A tryptophan on a helix, with lysine side chains close by, marks the site considered here on 2-C-methyl-D-erythritol 4-phosphate cytidylyltransferase from Thermodesulfobacteriota. The site also takes in a loop rich in hydrophobic residues and a polar helical face.

Target sequence: MGEYIPKQFLLLKEKPVLWHTLYAFQCSAAIDEILLVINPDWEQESNNIAKKFSKVKYVVFGGKTRQASVWAGLEAIEHTDIVLIHDGVRPFVSKNLIERVIKGVYKWEAVVPVLPVKETIKWVEGEIIKKTIPRHVLYSAQTPQGFKYLLLKEAYEEAQKQKRDFTDDASLLENRGTKVHVVSGESYNIKITTPEDLKWAQVILSCG

The binder is a 112-residue nanobody (VHH), starting from this sequence: EVQLVESGGGLVQAGGSLRLSCVASGINVKYYLLAWYRQPPGNERDWVATIYLLQLLYADSVKGRFTVSRDNAKNTLYLQMNSLEPEDTATYYCWDFDNEIWGQGTLVTVSS

Modelled complex:
């Protein structure tokens, strides 16, 4: 078995994917500080990348779940007005998208970028189509997801007391009855999850 | 206190081979993004090859002829250069991307 390389360390035009993601936030005037949540097993590699970016003020260890990792990050912040939660393997987030999310947080306090689902969605069990899901109300969520810091932190504290796990940050707020608004996402703001995504990422970087 | 020291350069006939070494101190080559660059006489430095974890990347001009590798026990980066051409004549540098440190360089001259 060859050695496993986490996706954030895969090379994209001679630099790790994580480097490109951090670079996008480092270059945005709207971002004051970056907190990086890392896997302890890859601490040295993560720190080597993080030290190249002056806005990275904190590096903290995450947990076994996405929710635990976000909580570790929120807990480490003493105070801030707005927090953006972003996937480390979405290297093509634009300055415009970051600003759109931040403006949305000032207006609505909780904002998620979304894209309308373009493909017909089928519910499949085994090898049989059960039904077609109406897609006109279906959107795919992206990051960065933006929130007033205290609003999100309070939602996380409640989730901890209730011992409940949620799939994303917006769903914690939805469970509390808090409205979460949407803004337009961007088709090039892909999450790198497969080898094919990396090939596509190379093409995107070549056009940029 | 990070240092990179290249060696192995010299004069070689076209079609020949050389192996360059870059001995690192102050870092562990296992964890660092390391690269070879070359500077032809009177020109800018050009990227040649990168090694990071299990990943190897090469410039189009050297693919199939050059191989980058490392020996973690000796903390050394290597560049095996085969089928050398006069256009490969350059000073070769190793580079530590993470700390932004260059070595002193080693001259390779390929005669026709």
């Amino acid at each position: 078995m060859g050695e496993y390389i986490p996706k954030q360390f895969l090379l994209l035009k001679e630099k790790p994917v994580l480097w490109h993601t951090l670079y996008a936030f480092q270059c945005s005037a709207a971002i004051d500080e970056i907190l990086l949540v890392i896997n302890p097993d890859w601490e040295q590699e993560s720190n080597n990348i993080a030290k190249k970016f002056s806005k990275v003020k904190y590096v903290v260890f995450g947990g076994k779940t996405r929710q635990a990792s976000v909580w570790a990050g929120l807990e480490a912040i003493e105070h801030t007005d707005i927090v953006l939660i972003h996937d480390g393997v979405r290297p093509f987030v634009s300055k415009n998208l970051i600003e759109r999310v931040i403006k949305g947080v000032y207006k609505w306090e909780a904002v998620v970028p979304v894209l309308p689902v373009k493909e017909t969605i089928k519910w499949v069990e085994g090898e049989i189509i059960k039904k077609t899901i109406p897609r006109h109300v279906l959107y795919s969520a992206q990051t960065p997801q933006g929130f007033k810091y205290l609003l999100l932190k309070e939602a996380y504290e409640e989730a901890q007391k209730q011992k409940r796990d949620f799939t994303d940050d917006a769903s914690l707020l939805e469970n509390r009855g808090t409205k979460v608004h949407v803004v337009s996402g961007e088709s090039y703001n892909i999450k790198i999850t497969t080898p094919e995504d990396l090939k596509w990422a190379q093409v995107i970087l070549s056009c940029g | 206190e990070v240092q990179l020291v290249e060696s192995g350069g010299g004069l070689v006939q076209a079609g020949g081979s050389l192996r360059l070494s870059c001995v690192a101190s102050g870092i562990n080559v296992k964890y660092y993004l390391l690269a070879w660059y070359r500077q032809p006489p009177g020109n800018e430095r050009d990227w040649v090859a990168t090694i990071y974890l299990l990943q190897l990347l090469y410039a189009d001009s050297v693919k199939g002829r050059f191989t980058v590798s490392r020996d973690n026990a000796k903390n050394t980066l290597y560049l095996q250069m085969n089928s050398l051409e006069p256009e490969d004549t350059a000073t070769y540098y190793c580079w530590d991307f993470d700390n932004e440190i260059w070595g002193q360089g080693t001259l390779v001259t390929v005669s026709s």

All structures and binding effects described here are model predictions, and experiments might show something different. Residues are numbered sequentially along each chain, not by an antibody scheme. Each candidate is made from, and compared with, the best design so far, called the reference.

## Candidate 1: L33R

L33R puts arginine in place of a CDR1 leucine that rests against target P16. The candidate is predicted to bind far more weakly and is set aside. No reliable bound arrangement emerges, but a long, charged side chain is probably a poor partner for the nonpolar proline ring.

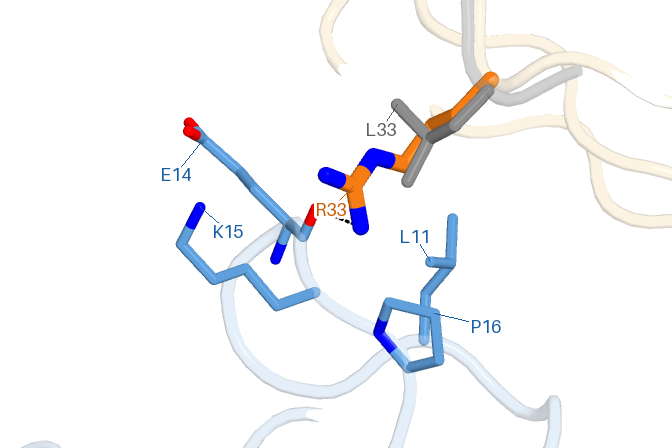
Binder mutation L33R, with the old side chain in gray, the new one in orange, and target L11, E14, K15 and P16 in blue. These views use one predicted model apiece and draw its polar contacts as dashes; the text goes by what most predictions agree on, which may be fewer bonds.

## Candidate 2: Y52F

In CDR2, Y52F removes the hydroxyl from a tyrosine lying against target F9, L11 and P16. Predicted binding is about the same, so the reference stands. Phenylalanine touches the same residues, suggesting that the ring supplies the packing.

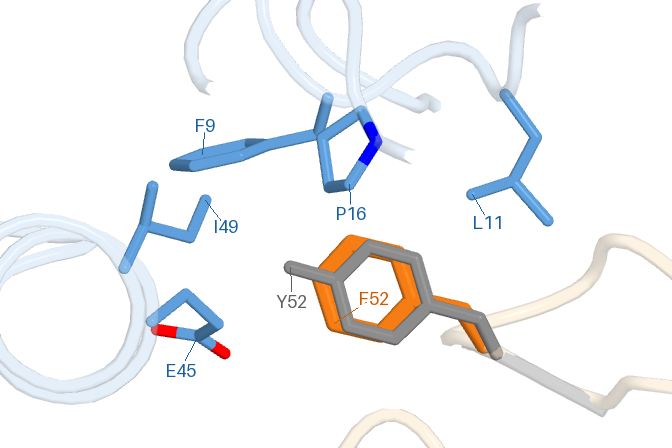
Binder Y52F among target F9, L11, P16, E45 and I49.

## Candidate 3: Y32F

Y32F makes the same substitution in CDR1, where the tyrosine contacts target N48. There is no appreciable change in predicted binding, and the mutation is not kept. The ring still meets N48, so the hydroxyl appears to contribute little.

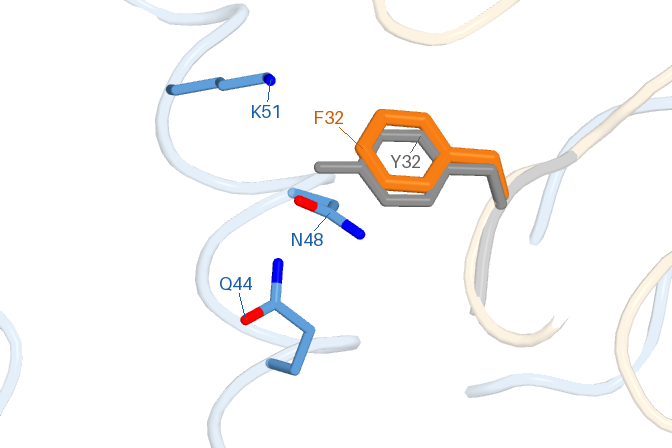
Binder Y32F beside target Q44, N48 and K51.

## Candidate 4: Y32N

Y32N replaces that tyrosine on target N48 with a small amide. This candidate is predicted to bind more tightly and becomes the reference. The asparagine only grazes N48, so the contacts do not explain the gain. A small polar residue may suit this polar helical face better than either aromatic ring.

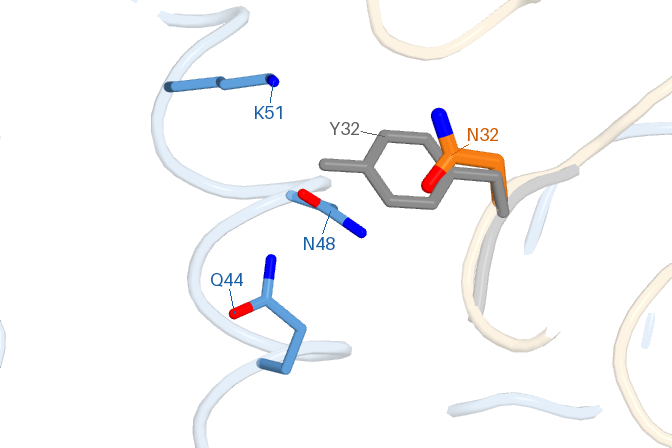
Binder Y32N beside target Q44, N48 and K51.

## Candidate 5: L54I

L54I moves the branch point of a CDR2 side chain that touches target E3 and I5. Modelled binding stays level, and leucine remains. Isoleucine keeps both neighbours and also reaches target G2, a contact near the chain end that seems to be worth little.

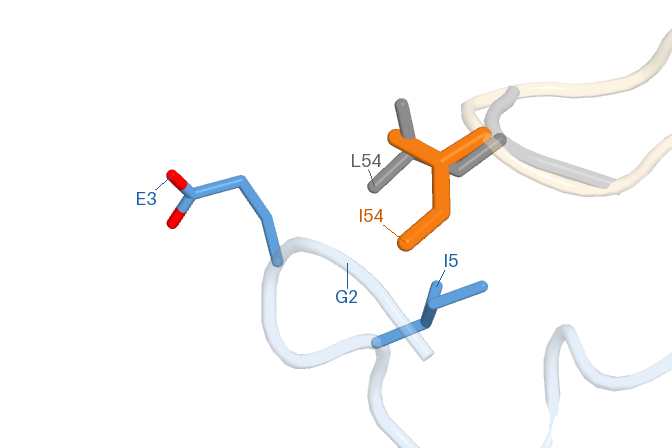
Binder L54I with target G2, E3 and I5.

## Candidate 6: L57V

L57V shortens a CDR2 residue that sits against target L11 and E14. The candidate is predicted to bind about as tightly as the reference and is not adopted. Valine keeps target L11 and exchanges E14 for K13.

Elsewhere, binder W47 meets target K13, binder T50 meets target L11, and binder D98 hydrogen-bonds to target N48. Meanwhile, binder Y31 leaves target Q44 and E45, and binder Y52 leaves target F9. These gains and losses may cancel.

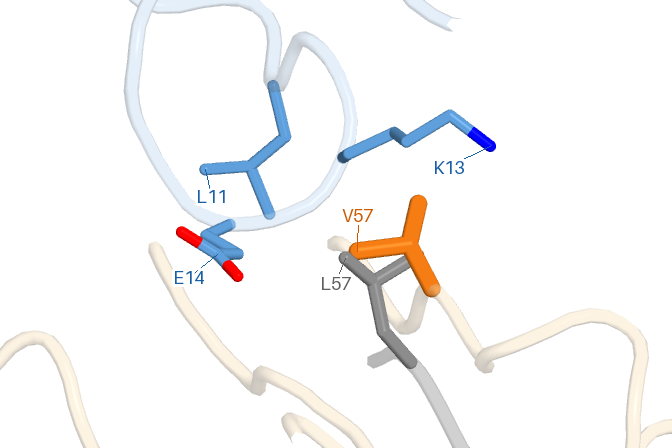
Binder L57V with target L11, K13 and E14.

## Candidate 7: Y52F

Y52F again removes the hydroxyl from the ring on target F9, L11 and P16, now in a binder carrying Y32N. The result is predicted to bind more tightly, and the mutation is carried forward. The ring keeps its partners, while neighbouring binder L53 shifts from target I5 to W42. A less polar ring plausibly suits this hydrophobic patch, but since the same mutation is neutral in candidate 2, the benefit seems to depend on the rest of the binder.

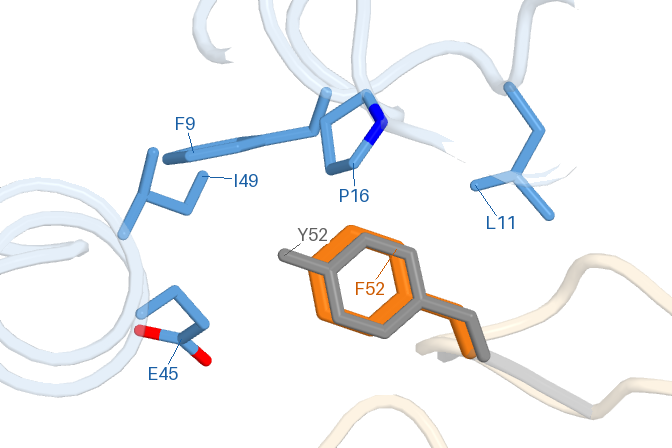
Binder Y52F among target F9, L11, P16, E45 and I49.

## Candidate 8: L53F

L53F enlarges the CDR2 leucine that now contacts target F9, W42 and E45. With it, the nanobody is predicted to bind far more weakly, and the reference is retained. The binder cannot be placed with confidence, so crowding by the rigid ring is only a possible explanation.

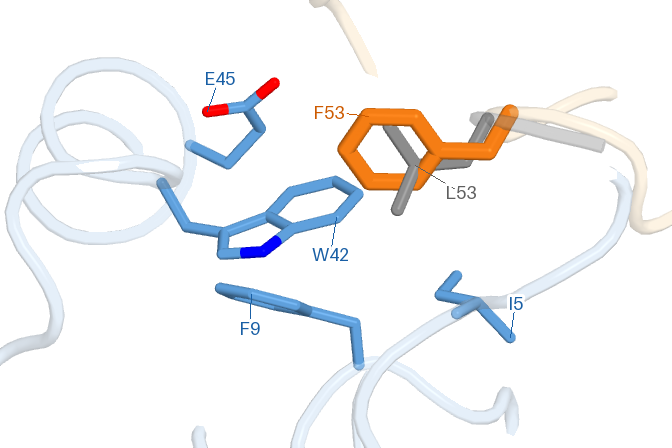
Binder L53F near target I5, F9, W42 and E45.

## Candidate 9: Y31H

Y31H substitutes histidine for the CDR1 tyrosine lying along target Q44 and E45. Predicted to bind more tightly, this candidate takes over as the reference. Histidine preserves both contacts and adds a hydrogen bond to target E45, which binder F52 now touches too. The smaller ring probably places a donor at a favorable distance from the carboxylate.

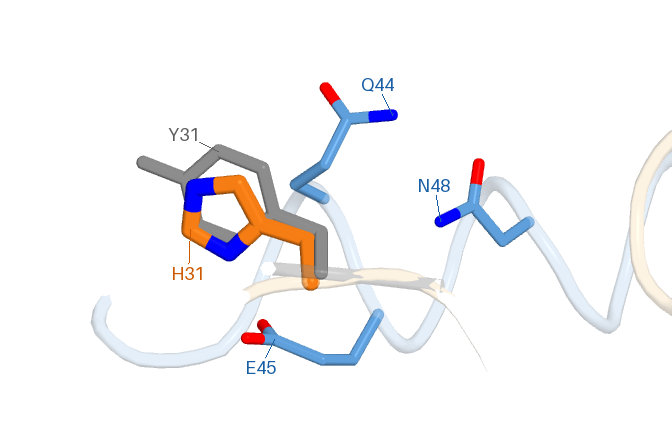
Binder Y31H facing target Q44, E45 and N48.

## Candidate 10: L54N

L54N puts a polar amide where the CDR2 leucine touches target I5. Predicted affinity is essentially unchanged, and so the reference stays. Asparagine still meets I5 and hydrogen-bonds to the backbone of target E3. Such a bond may do little more than replace one with water.

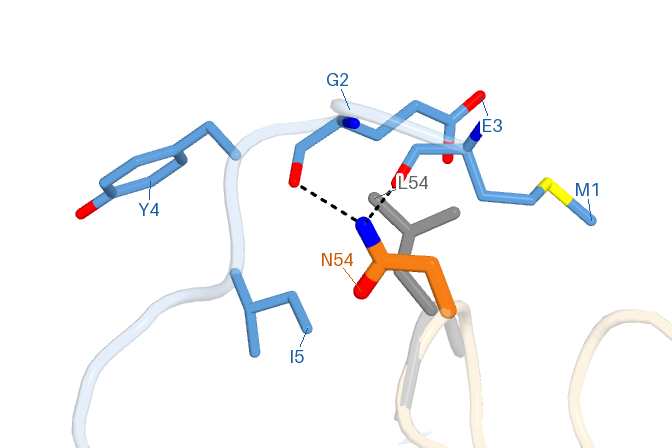
Binder L54N alongside target M1, G2, E3, Y4 and I5.

## Candidate 11: F97Y

F97Y adds a hydroxyl to a CDR3 phenylalanine that nestles against target K15, W19 and K52, with a backbone hydrogen bond to K52. The mutant is predicted to bind more weakly and is dropped. Tyrosine retains the lysine contacts and the backbone bond, but a hydrogen bond to W19 replaces the packing against it. Nonpolar contact with this tryptophan appears to be the more valuable interaction.

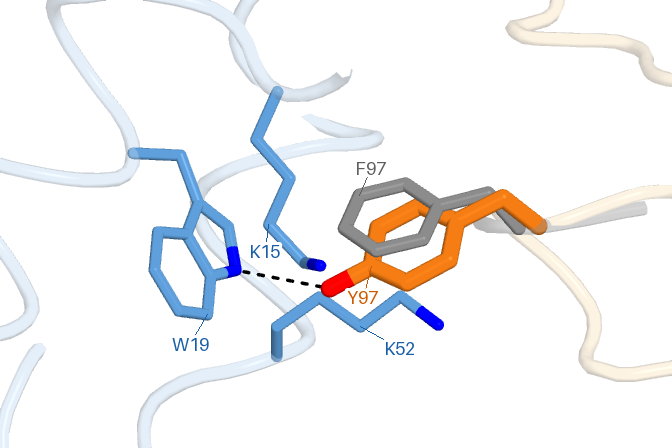
Binder F97Y with target K15, W19 and K52.

## Candidate 12: H31R

H31R introduces arginine where the CDR1 histidine contacts target Q44 and E45 and hydrogen-bonds to the latter. Histidine stays, as the candidate is predicted to bind more weakly. Arginine touches and hydrogen-bonds to Q44 and forms a salt bridge with E45, so the contacts alone do not account for the loss. Ordering and desolvating a long, charged side chain may cost more than those bonds return.

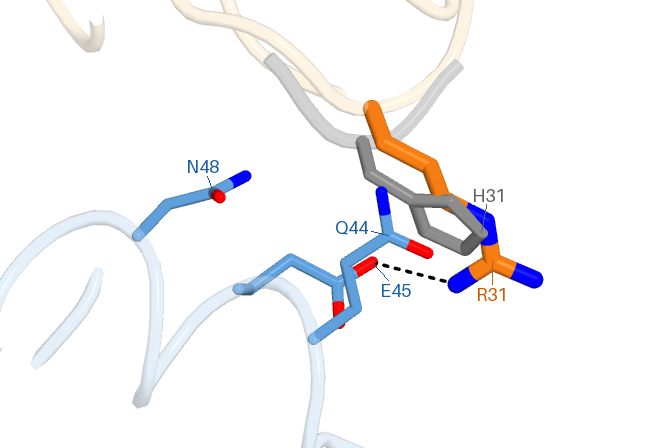
Binder H31R facing target Q44, E45 and N48.

## Candidate 13: L53K

L53K brings a positive charge to the CDR2 position bordered by target F9, W42 and E45. This design is predicted to bind more weakly and is not kept. Lysine forms a salt bridge with target E45 and touches I5 and W42, but gives up F9, and binder L54 loses target I5. The ion pair probably fails to repay the lost hydrophobic packing.

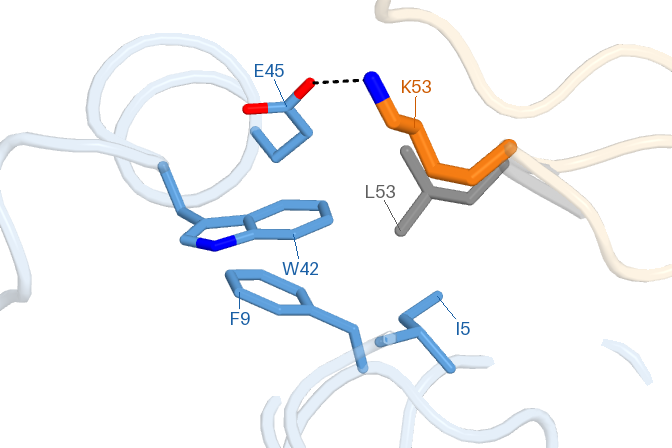
Binder L53K near target I5, F9, W42 and E45.

## Candidate 14: L54I

L54I returns, in a reference whose CDR2 leucine contacts only target I5. The prediction is for neither tighter nor weaker binding, and the reference holds. Isoleucine touches target E3 as well as I5. With leucine, isoleucine and asparagine faring alike, this position looks tolerant.

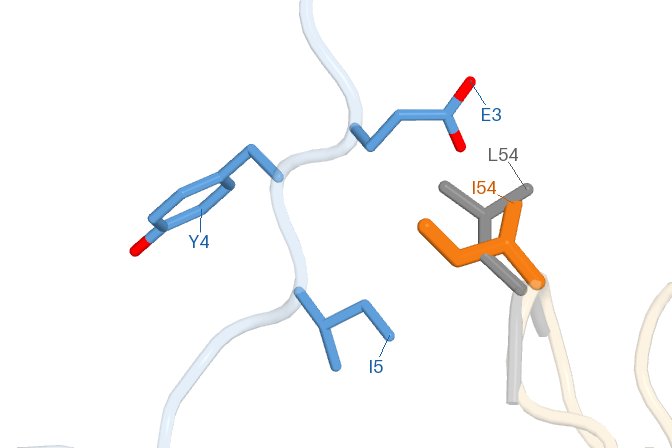
Binder L54I with target E3, Y4 and I5.

## Candidate 15: F52G

F52G removes the CDR2 side chain that contacts target F9, L11, P16 and E45. The glycine variant is predicted to bind far more weakly and is discarded. It yields no dependable model of the complex. Losing the ring likely leaves the hydrophobic patch uncovered, and glycine may also loosen the loop.

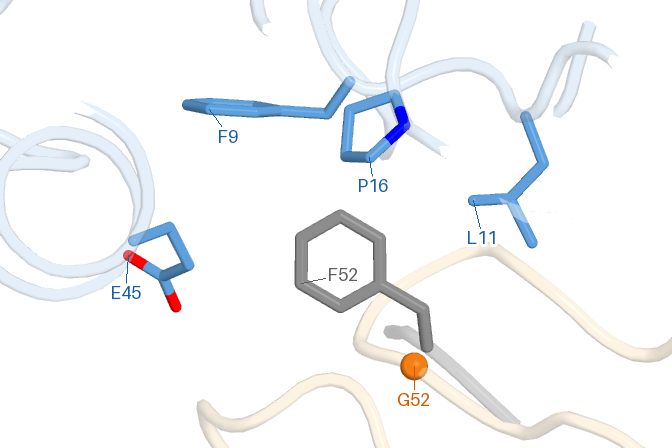
Binder F52G laid onto the earlier design's pose, with target F9, L11, P16 and E45.

## Candidate 16: L53F

L53F again replaces the leucine against target F9, W42 and E45, this time with Y31H present in the binder. The candidate is predicted to bind more weakly, though the drop is smaller than in candidate 8, and leucine is retained. Phenylalanine keeps those neighbours and adds target I5, while binder L54 loses its own contact with I5. Lysine causes the same loss, hinting that larger side chains here disturb how CDR2 sits.

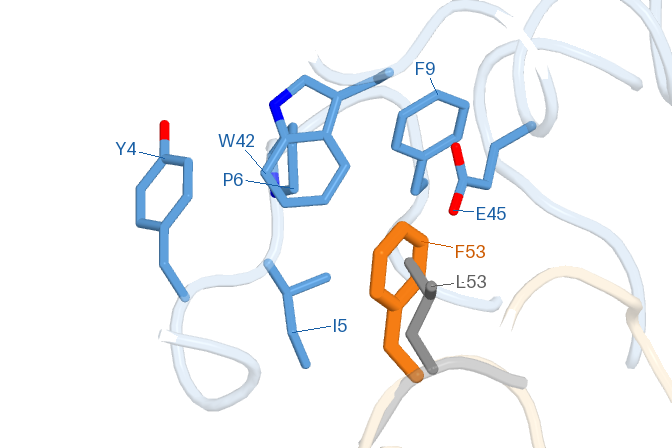
Binder L53F among target Y4, I5, P6, F9, W42 and E45.

## Candidate 17: D98Y

D98Y exchanges a CDR3 aspartate touching target N48 for tyrosine. The nanobody is then predicted to bind more weakly, so aspartate remains. Tyrosine spreads over target N48, I49 and K52, and this wider contact does not explain the result. Its bulk may be awkward, or the negative charge may be useful near target K51 and K52.

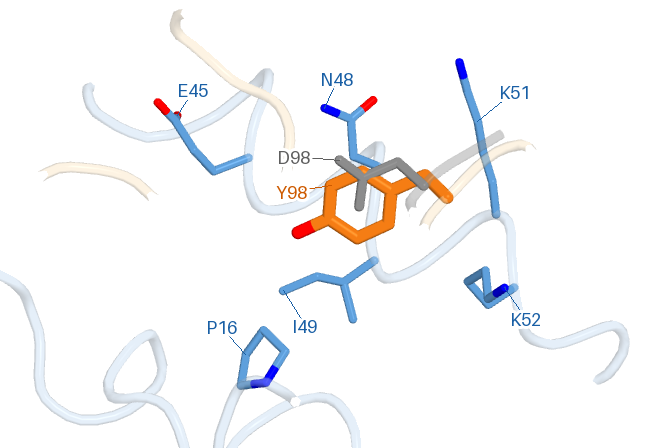
Binder D98Y with target P16, E45, N48, I49, K51 and K52.

## Candidate 18: F97L

F97L places an aliphatic side chain where the CDR3 ring meets target K15, W19 and K52. Compared with the reference, which stands, it is predicted to bind far more weakly. Leucine keeps the K15 contact and the backbone hydrogen bond to K52, but no longer packs against W19 or K52. Together with F97Y, this suggests that the spot needs a broad, nonpolar ring to span the tryptophan and the hydrocarbon stems of the lysines.

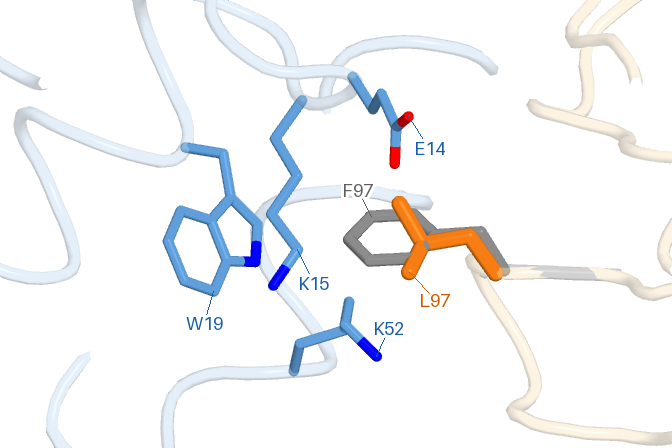
Binder F97L with target E14, K15, W19 and K52.

## The resulting design

The best design overall is candidate 9, carrying Y31H+Y32N+Y52F: EVQLVESGGGLVQAGGSLRLSCVASGINVKHNLLAWYRQPPGNERDWVATIFLLQLLYADSVKGRFTVSRDNAKNTLYLQMNSLEPEDTATYYCWDFDNEIWGQGTLVTVSS

It is predicted to bind far more tightly than the starting nanobody, and its interface is modelled with moderate confidence. In this model, binder N32 hydrogen-bonds to target N48, which it only brushes when first introduced.

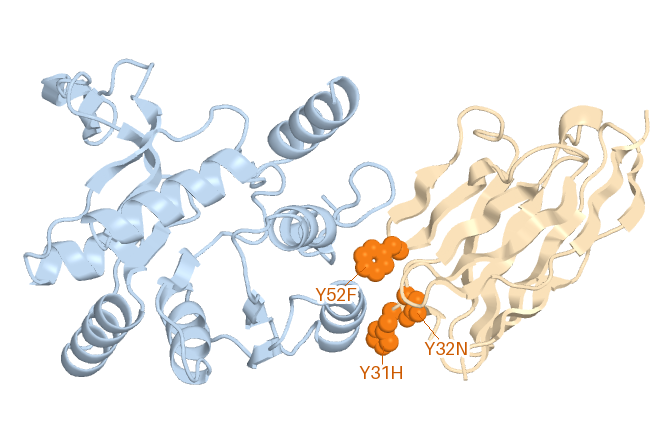
The whole final complex, with the target in pale blue, the binder in pale orange, and the side chains changed by Y31H+Y32N+Y52F as orange spheres.

## What this target wants from a binder

The predictions favor a hydrophobic centre with closely fitted side chains. Binder F52 covers target F9, L11 and P16, while binder F97 lies against target W19, K15 and K52. Leucine is preferred over the alternatives tried at binder position 53, against target F9 and W42, and at binder position 33, against target P16.

Along the polar helix, the predictions favor compact polar residues: binder H31 for target E45, and binder N32 and D98 beside target N48. Binder positions 54 and 57 tolerate the substitutions tried. Binder Q55 bonds to the backbone of target F9 and L11, and binder N99 and E100 pair with target K51 and K52 respectively, although no candidate tests their importance.

The changes to avoid, according to the predictions, are long positive side chains at binder positions 31, 33 and 53, aromatic bulk at 53 or 98, a ring hydroxyl at 97, and loss of the ring at 52 or 97. An added salt bridge or a wider contact does not by itself bring tighter predicted binding at this site.